# Design review: a minibinder for a Streptomyces TrmO family protein

The target was a TrmO family methyltransferase domain-containing protein from Streptomyces.

Target sequence (possibly a single domain): MGGHTGCLDDYKGGVTSIIRLVPSIPASALQGIEEFSHLQVIWHCHLGSDQDIELEPRSPRDNLAWPATGGLMHRNARRPARIGTSYPRILKAESRDIHVVDLDADDGTPVIDLAPVFTEMLPRGAVTQPAWPTEMLRNYWREADERP

Starting binder sequence: SKTKEILGVALPLEDYLQLVRDINEDSDKSPEEIALAAFRKVFPNASEEKLRESAREIVANFRRNGYIKAD

Co-folded model of the target and the binder:
Amino acid sequence: MGGHTGCLDDYKGGVTSIIRLVPSIPASALQGIEEFSHLQVIWHCHLGSDQDIELEPRSPRDNLAWPATGGLMHRNARRPARIGTSYPRILKAESRDIHVVDLDADDGTPVIDLAPVFTEMLPRGAVTQPAWPTEMLRNYWREADERP
Amino acid sequence: SKTKEILGVALPLEDYLQLVRDINEDSDKSPEEIALAAFRKVFPNASEEKLRESAREIVANFRRNGYIKAD
Repeated sequence: MGGHTGCLDDYKGGVTSIIRLVPSIPASALQGIEEFSHLQVIWHCHLGSDQDIELEPRSPRDNLAWPATGGLMHRNARRPARIGTSYPRILKAESRDIHVVDLDADDGTPVIDLAPVFTEMLPRGAVTQPAWPTEMLRNYWREADERP
Repeated sequence: SKTKEILGVALPLEDYLQLVRDINEDSDKSPEEIALAAFRKVFPNASEEKLRESAREIVANFRRNGYIKAD
């Protein structure tokens, strides 16, 4: 279920998406969106299964060169809430349709919530991480024809 | 250069998760009726037409993706 679980395992950069709001949401709920460059998008890994939830440590993507890492420290479909979070760039909004780039969710994924990114809500202070996410995600956002 | 289509449901998380549970349970209600009740609860000022269209859209999404059985 790797790349079809609505999670980060095999995203390719530069992919555009249309977030189409259900008709029950008034178009005016998006008033002001044109002033922002990015959204925070919370989506459900709807193709995942509760049977696959794993809290115990595992190597990321089953690569034994990377340390066994607890279930909550992965960003995949095996998390207990099965939600993903993305920060796509807004291309345009037309009525109920928001055109974005780099929303790393599968086609058909339901978006539970979205909000504008405020500079003040980005992580405060220096951000650090171990080597394995850097190695794993080295080409994650690059477009497929730009990869080595 | 590919374009994906993503459904913006925007239900509160509790209501979304309840819908997912209810729509997969055995019931004498259709998936569309179950979804309609969820949208009616959350968007009481939306027209009946918009509520019904929203319900159809989420059920179609779930069927297409195998989340519930296709018709």

All complexes were modeled and all binding outcomes were predicted from them; neither was measured.

## 1. Leucine in place of Lys4

With leucine in place of the binder's Lys4, predicted affinity fell, and the starting design remained the incumbent. Lys4, on the binder's strand, had paired its backbone with target Thr16 and Ile18, rested against Ser17 and Asp107, and hydrogen-bonded to the backbone of Leu103 and Ala105. The candidate could not be placed reliably, but leucine's lack of a polar tip was a plausible cause.

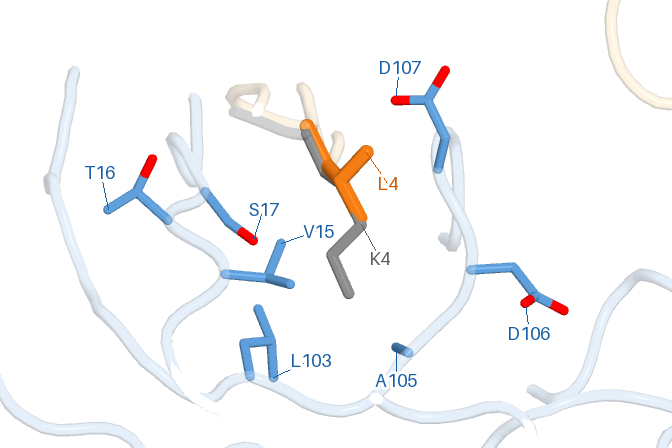
Leucine (orange) in place of binder Lys4 (gray), with target residues including Ser17, Leu103, Ala105 and Asp107 in blue. Throughout, dashed lines are the polar contacts of just the one model drawn; a bond that most other predictions lack is treated as absent in the text.

## 2. Arginine in place of Leu13, threonine in place of Asn61

Arginine in place of Leu13, together with threonine in place of Asn61, was predicted to be deleterious. Leu13, in the binder's first helix, had lain against target Ile112, while Asn61, in its third, had hydrogen-bonded to the backbone of target Gly108. No dependable binding arrangement emerged. Either a charge beside a hydrophobic residue or threonine's shorter reach could have been responsible.

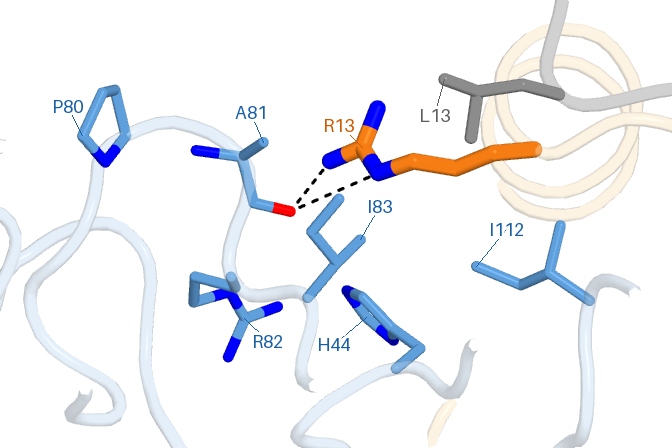
Arginine in place of binder Leu13, with target His44, Arg82, Ile83 and Ile112.

## 3. Leucine in place of Asn61

Leucine in place of Asn61 reduced predicted binding. Although similar in size to asparagine, leucine has no side-chain group that can hydrogen-bond to target Gly108. That suggested the amide mattered, though the candidate's position on the target was too uncertain to confirm it.

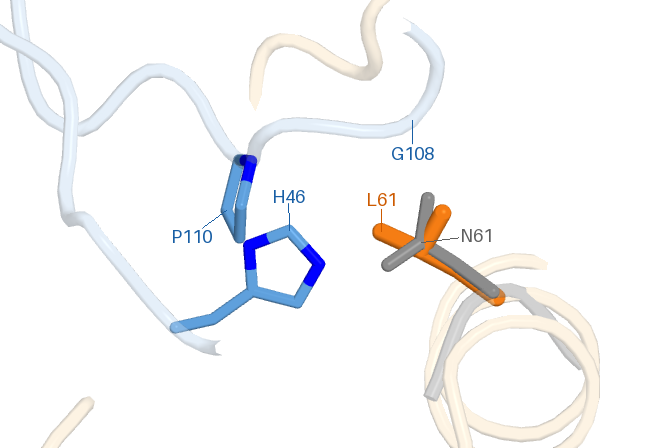
Leucine in place of binder Asn61, with target His46, Gly108 and Pro110.

## 4. Isoleucine in place of Leu7, threonine in place of Lys50

With isoleucine in place of Leu7 and threonine in place of Lys50, predicted affinity rose, and both were carried into the new incumbent. Ile7 kept the contact with target Val22 and the backbone pairing with Thr109 and Val111, and also reached Pro110. Its branched side chain generally suits a strand. Thr50, in the binder's third helix, stayed against target Pro23 and exchanged a hydrogen bond to Ser24 for packing.

Elsewhere, binder Phe62 met target His46, and binder Asn65 bonded to the backbone of target Gly108. Neither substitution could be credited alone.

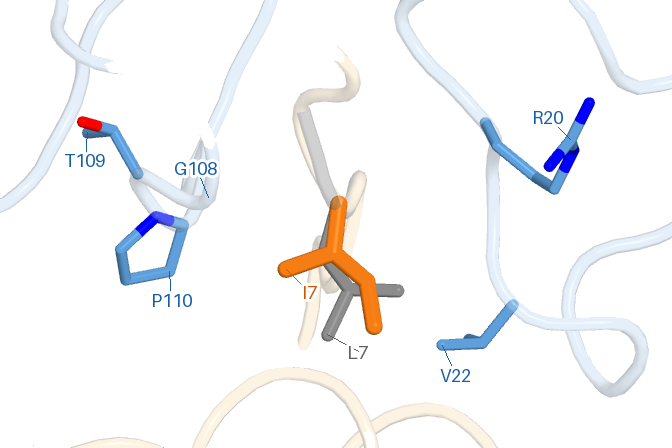
Isoleucine in place of binder Leu7, with target Val22, Thr109 and Pro110.

## 5. Tyrosine in place of Glu5

Tyrosine in place of Glu5 was predicted to be neutral and was not adopted. This strand position held target Asp107 and Gly108 through its backbone, and those bonds survived. The ring added contact with target Ile18, to no evident benefit.

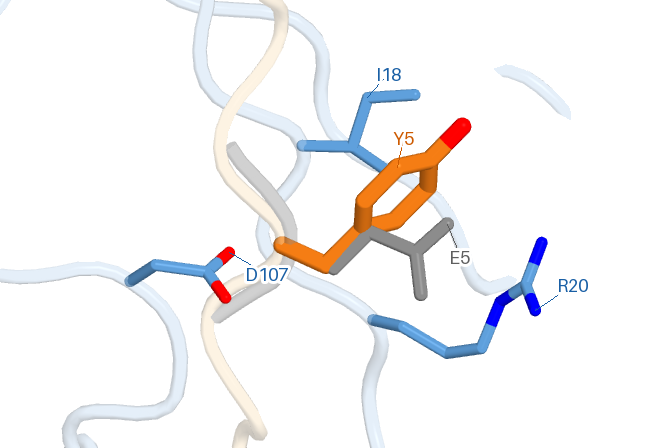
Tyrosine in place of binder Glu5, with target Ile18, Arg20 and Asp107.

## 6. Proline in place of Gly8, threonine in place of Glu57

Proline in place of Gly8 and threonine in place of Glu57 sharply reduced predicted binding. Gly8, just beyond the binder's strand, had made backbone hydrogen bonds with target Arg20 and Val22. Proline, which lacks a backbone amide hydrogen, lost them and instead pressed against Ile19, Arg20, Leu21 and Val111. In the third helix, Thr57 gave up glutamate's salt bridge to target Arg96 and only grazed Val22 and Pro23. Both losses may have contributed.

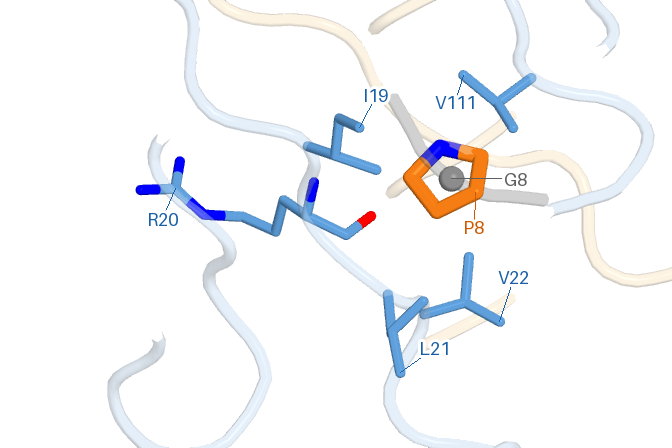
Proline in place of binder Gly8, with target Ile19, Arg20, Leu21, Val22 and Val111.

## 7. Glutamine in place of Glu5, asparagine in place of Phe39

Glutamine in place of Glu5, combined with asparagine in place of Phe39, was expected to hurt. Gln5 preserved the backbone bonds to target Asp107 and Gly108. In the binder's second helix, Asn39 traded aromatic packing against target Val22 for a hydrogen bond to Ser24. That trade seemed the likelier cause, since position 5 had tolerated tyrosine.

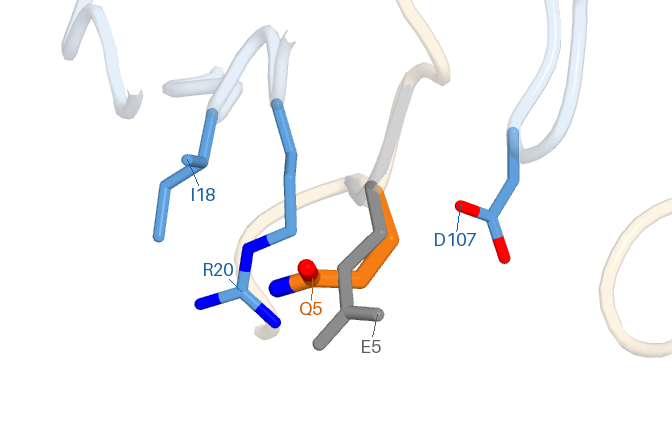
Glutamine in place of binder Glu5, with target Ile18, Arg20 and Asp107.

## 8. Asparagine in place of Ile7, aspartate in place of Gly8

With asparagine in place of Ile7 and aspartate in place of Gly8, predicted affinity fell steeply. The original residues had paired with the target backbone at Arg20, Val22, Thr109 and Val111, and the isoleucine had covered Val22 and Pro110. The candidate gave no trustworthy complex. Polar and charged groups were probably costly to bury in such hydrophobic surroundings.

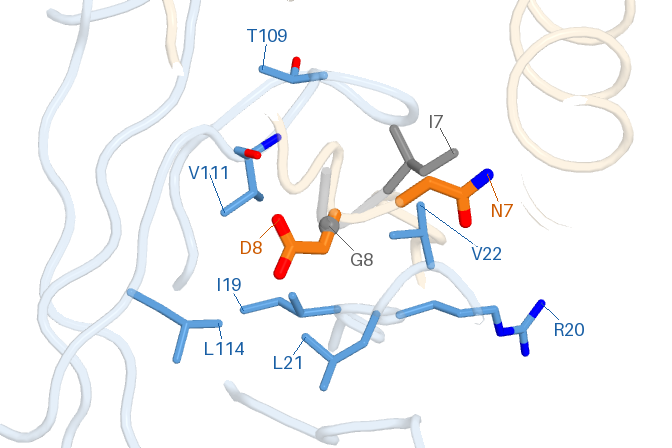
Asparagine in place of binder Ile7 and aspartate in place of Gly8, with target Arg20, Leu21, Val22 and Val111.

## 9. Glycine in place of Glu5, valine in place of Arg64

Glycine in place of Glu5 and valine in place of Arg64 were together predicted to be strongly deleterious. Gly5 retained its backbone bonds, but neighboring Ile6 lost contact with target Asp107 and Thr109, perhaps because glycine loosened the strand. Val64 lost arginine's salt bridge to target Asp107 and put a poor helix former in the third helix. These effects could not be separated.

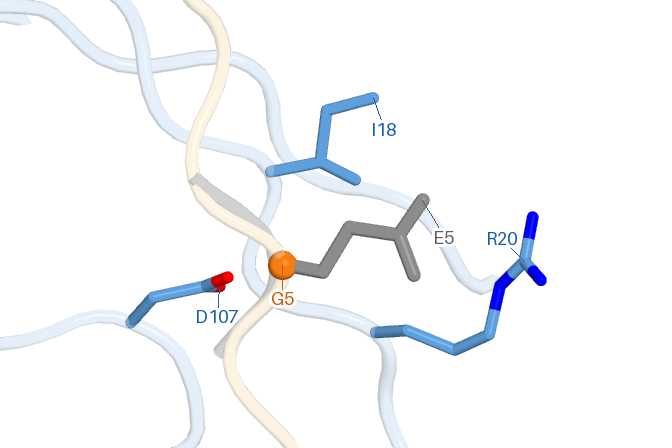
Glycine in place of binder Glu5, with target Ile18, Arg20 and Asp107.

## 10. Phenylalanine in place of Tyr16, alanine in place of Glu57

This candidate carried phenylalanine in place of Tyr16 and alanine in place of Glu57, and predicted binding was greatly reduced. Phe16, in the binder's first helix, still lay against target His44 and Pro110, but lacked the hydroxyl for bonding to His44 and lost contact with Ile112. Ala57 surrendered both the salt bridge to target Arg96 and the contact with Pro23. Either polar interaction could have been important.

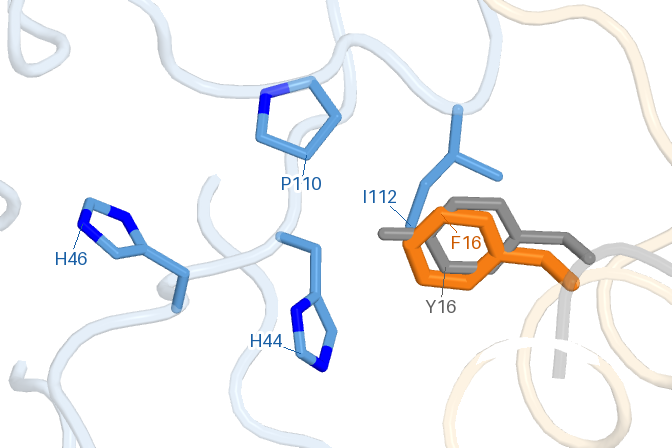
Phenylalanine in place of binder Tyr16, with target His44, Pro110 and Ile112.

## 11. Alanine in place of Phe39

Alanine in place of Phe39 was expected to hurt badly. The methyl group could not reach target Val22, and binder Ile6 also slipped away from target Ile19 and Asp107. This lone substitution supported the reading of the asparagine candidate: position 39 appeared to need hydrophobic bulk, whether to cover Val22 or to support the binder's fold.

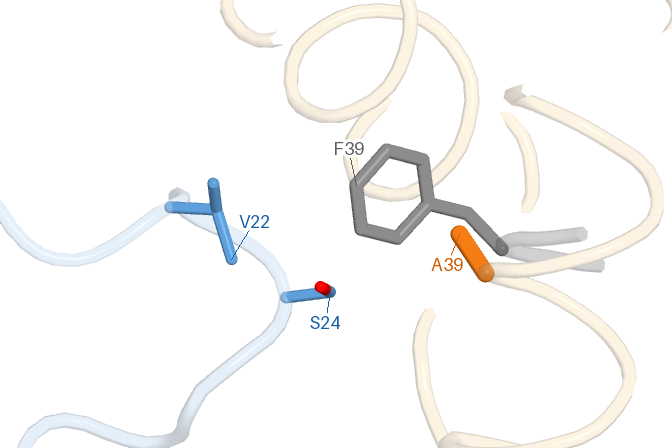
Alanine in place of binder Phe39, with target Val22 and Ser24.

## 12. Tyrosine in place of Ala10

With tyrosine in place of Ala10, predicted affinity fell. The loop alanine had only brushed target Ile25, Val111 and Ile112, whereas tyrosine settled against Ile25, Ile112 and Asp113. The contacts did not explain the decline.

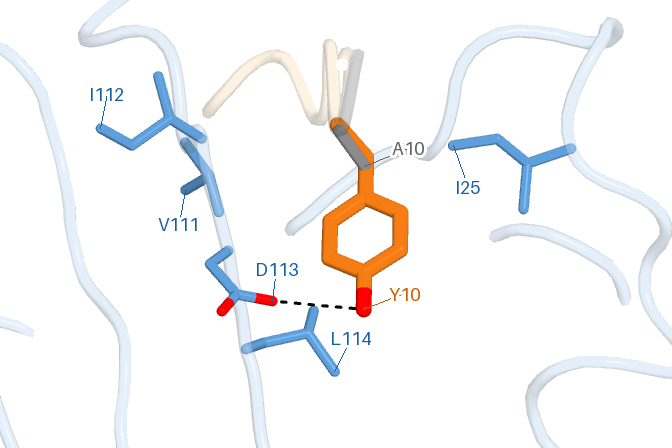
Tyrosine in place of binder Ala10, with target Ile25, Ile112 and Asp113.

## 13. Phenylalanine in place of Gly8

Phenylalanine in place of Gly8 improved predicted binding, and this candidate became the incumbent. Phe8 kept the backbone bond to target Arg20, lost the one to Val22, and gained packing against Leu21, Ile25, Val111, Ile112, Asp113 and Leu114. Binder Ile7 also lost its pairing with target Thr109.

Covering a largely hydrophobic patch that glycine had left open apparently outweighed the lost bonds. Unlike proline, phenylalanine added bulk while keeping a backbone amide hydrogen, and unlike aspartate it brought no charge.

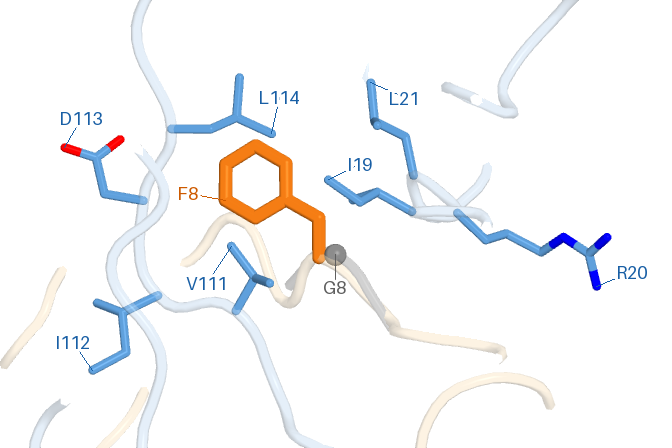
Phenylalanine in place of binder Gly8, with target Arg20, Leu21, Val111 and Leu114.

## 14. Alanine in place of Arg64, threonine in place of Asn65

Alanine in place of Arg64 and threonine in place of Asn65 left predicted binding essentially unchanged, and neither was kept. Ala64 lost the salt bridge to target Asp107. Thr65 still hydrogen-bonded to target His46 and sat against His46, Leu47 and Gly108, though the bond to Gly108 disappeared. The salt bridge was either dispensable or offset by the new packing, so its loss alone seemed unlikely to explain candidate 9.

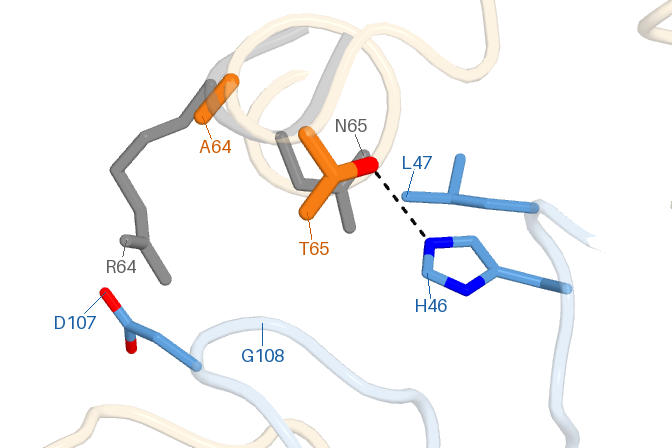
Alanine in place of binder Arg64 and threonine in place of Asn65, with target His46, Leu47, Asp107 and Gly108.

## 15. Arginine in place of Lys4, glycine in place of Tyr16

With arginine in place of Lys4 and glycine in place of Tyr16, predicted affinity fell sharply. Arg4 reproduced lysine's contacts, whereas Gly16 lost all of tyrosine's interactions with target His44, Pro110 and Ile112. Glycine may also have destabilized the first helix. The contacts pointed to position 16, although that substitution was not tested alone.

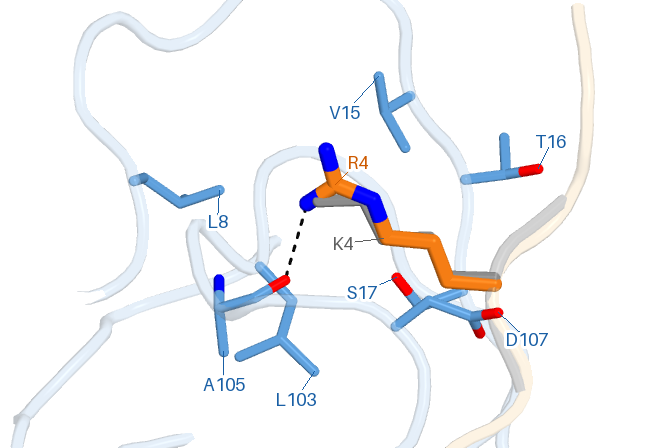
Arginine in place of binder Lys4, with target Val15, Ser17, Ala105 and Asp107.

## 16. Leucine in place of Phe8, aspartate in place of Asn61

Leucine in place of Phe8, paired with aspartate in place of Asn61, was predicted to be deleterious. Leu8 retained the ring's contacts except for target Ile112. Asp61 lost the hydrogen bond to target Gly108, as expected if a side-chain donor was needed there. This agreed with the earlier leucine result at position 61, though reduced packing at position 8 may have contributed.

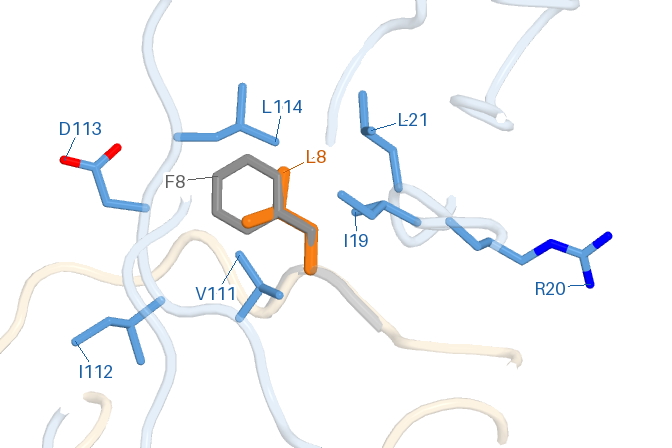
Leucine in place of binder Phe8, with target Leu21, Val111, Ile112 and Leu114.

## 17. Phenylalanine in place of Ile6

Phenylalanine in place of Ile6 was predicted to be beneficial and joined the incumbent. The strand kept its backbone pairing with target Ile18 and Arg20, and the side chain still met Ile19, Leu103, Thr109 and Val111. The ring gave up contact with target Asp107 but reached Ser17, Ala105 and Asp106. It probably filled this partly hydrophobic pocket more completely than isoleucine had.

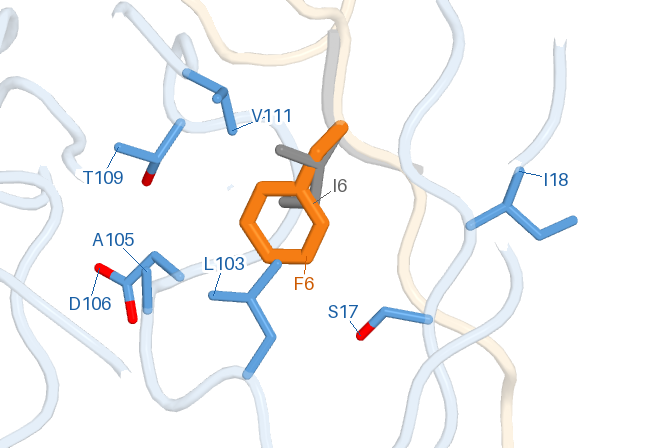
Phenylalanine in place of binder Ile6, with target Ser17, Leu103, Ala105, Asp106 and Val111.

## 18. Leucine in place of Phe6, tyrosine in place of Asn65

Leucine in place of Phe6 and tyrosine in place of Asn65 reduced predicted binding. Leu6 kept the backbone pairing but no longer reached target Ser17, Ile19, Ala105 or Asp106. Tyr65 exchanged hydrogen bonds with target His46 and Gly108 for bonding to Asp107, while binder Phe62 and Arg64 lost their respective holds on target His46 and Asp107. An underfilled pocket and a disturbed helix contact were both plausible causes.

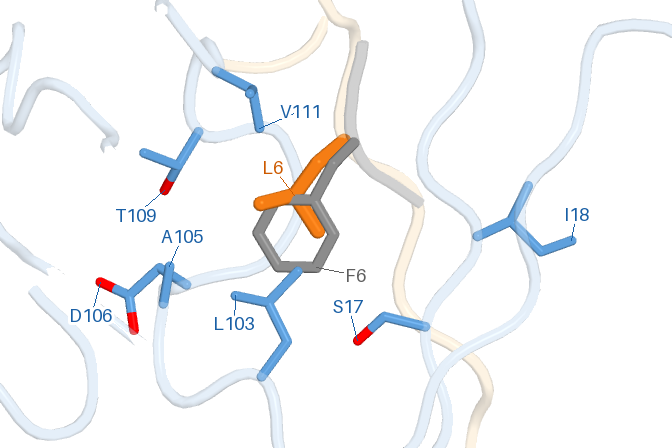
Leucine in place of binder Phe6, with target Ser17, Leu103, Ala105, Thr109 and Val111.

## 19. Serine in place of Phe62

Serine in place of Phe62 was expected to hurt, and the incumbent stood. The ring, on the binder's third helix, had leaned against target His46, whereas serine made no lasting contact. The small polar residue probably left the histidine less covered and may have weakened the binder's own packing.

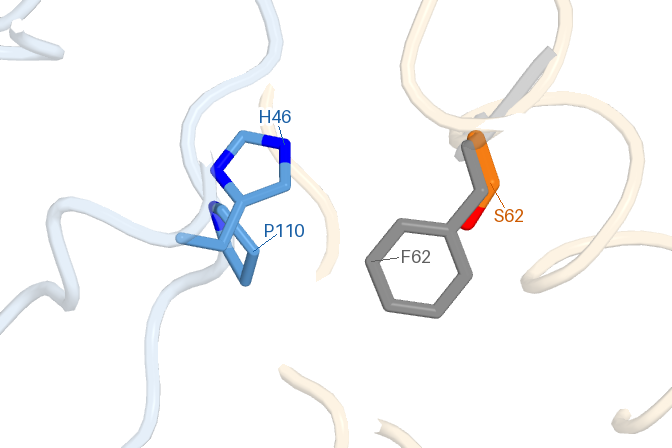
Serine in place of binder Phe62, with target His46 and Pro110.

## The final design

Candidate 17 was the best overall, with predicted binding greatly improved over the start. It carried phenylalanine in place of Ile6, isoleucine in place of Leu7, phenylalanine in place of Gly8 and threonine in place of Lys50, and its interface was modeled with confidence.

Final binder sequence: SKTKEFIFVALPLEDYLQLVRDINEDSDKSPEEIALAAFRKVFPNASEETLRESAREIVANFRRNGYIKAD

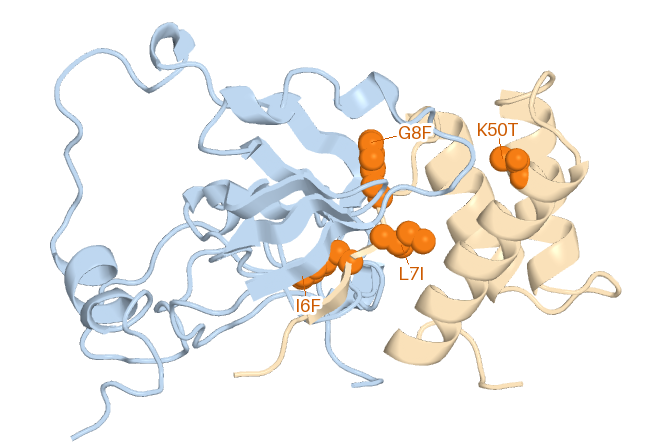
The final complex, with the target in pale blue, the binder in pale orange and side chains that differ from the start as orange spheres.

## What this target wants from a binder

The predictions favored a binder whose residues 4 to 9 paired with the target backbone, along Thr16 to Arg20 and at Gly108 and Val111. Phenylalanines at binder positions 6 and 8 had the clearest support, each helping alone by apparently filling hydrophobic space. Lysine was preferred to leucine at position 4, and position 5 tolerated tyrosine. Ile7 and Thr50 were supported only as a pair.

On the binder's helices, the predictions favored aromatic bulk at position 39 against target Val22 and at 62 against target His46, with asparagine at 61 for bonding to target Gly108. Paired substitutions also argued for keeping binder Tyr16 beside target His44 and binder Glu57 beside target Arg96.

The predictions disfavored shrinking binder Phe39 or Phe62 and putting tyrosine at position 10, despite its added contacts. Less certainly, because each came with another substitution, they disfavored proline or aspartate at 8, asparagine at 7, arginine at 13, and glycine at 5 or 16.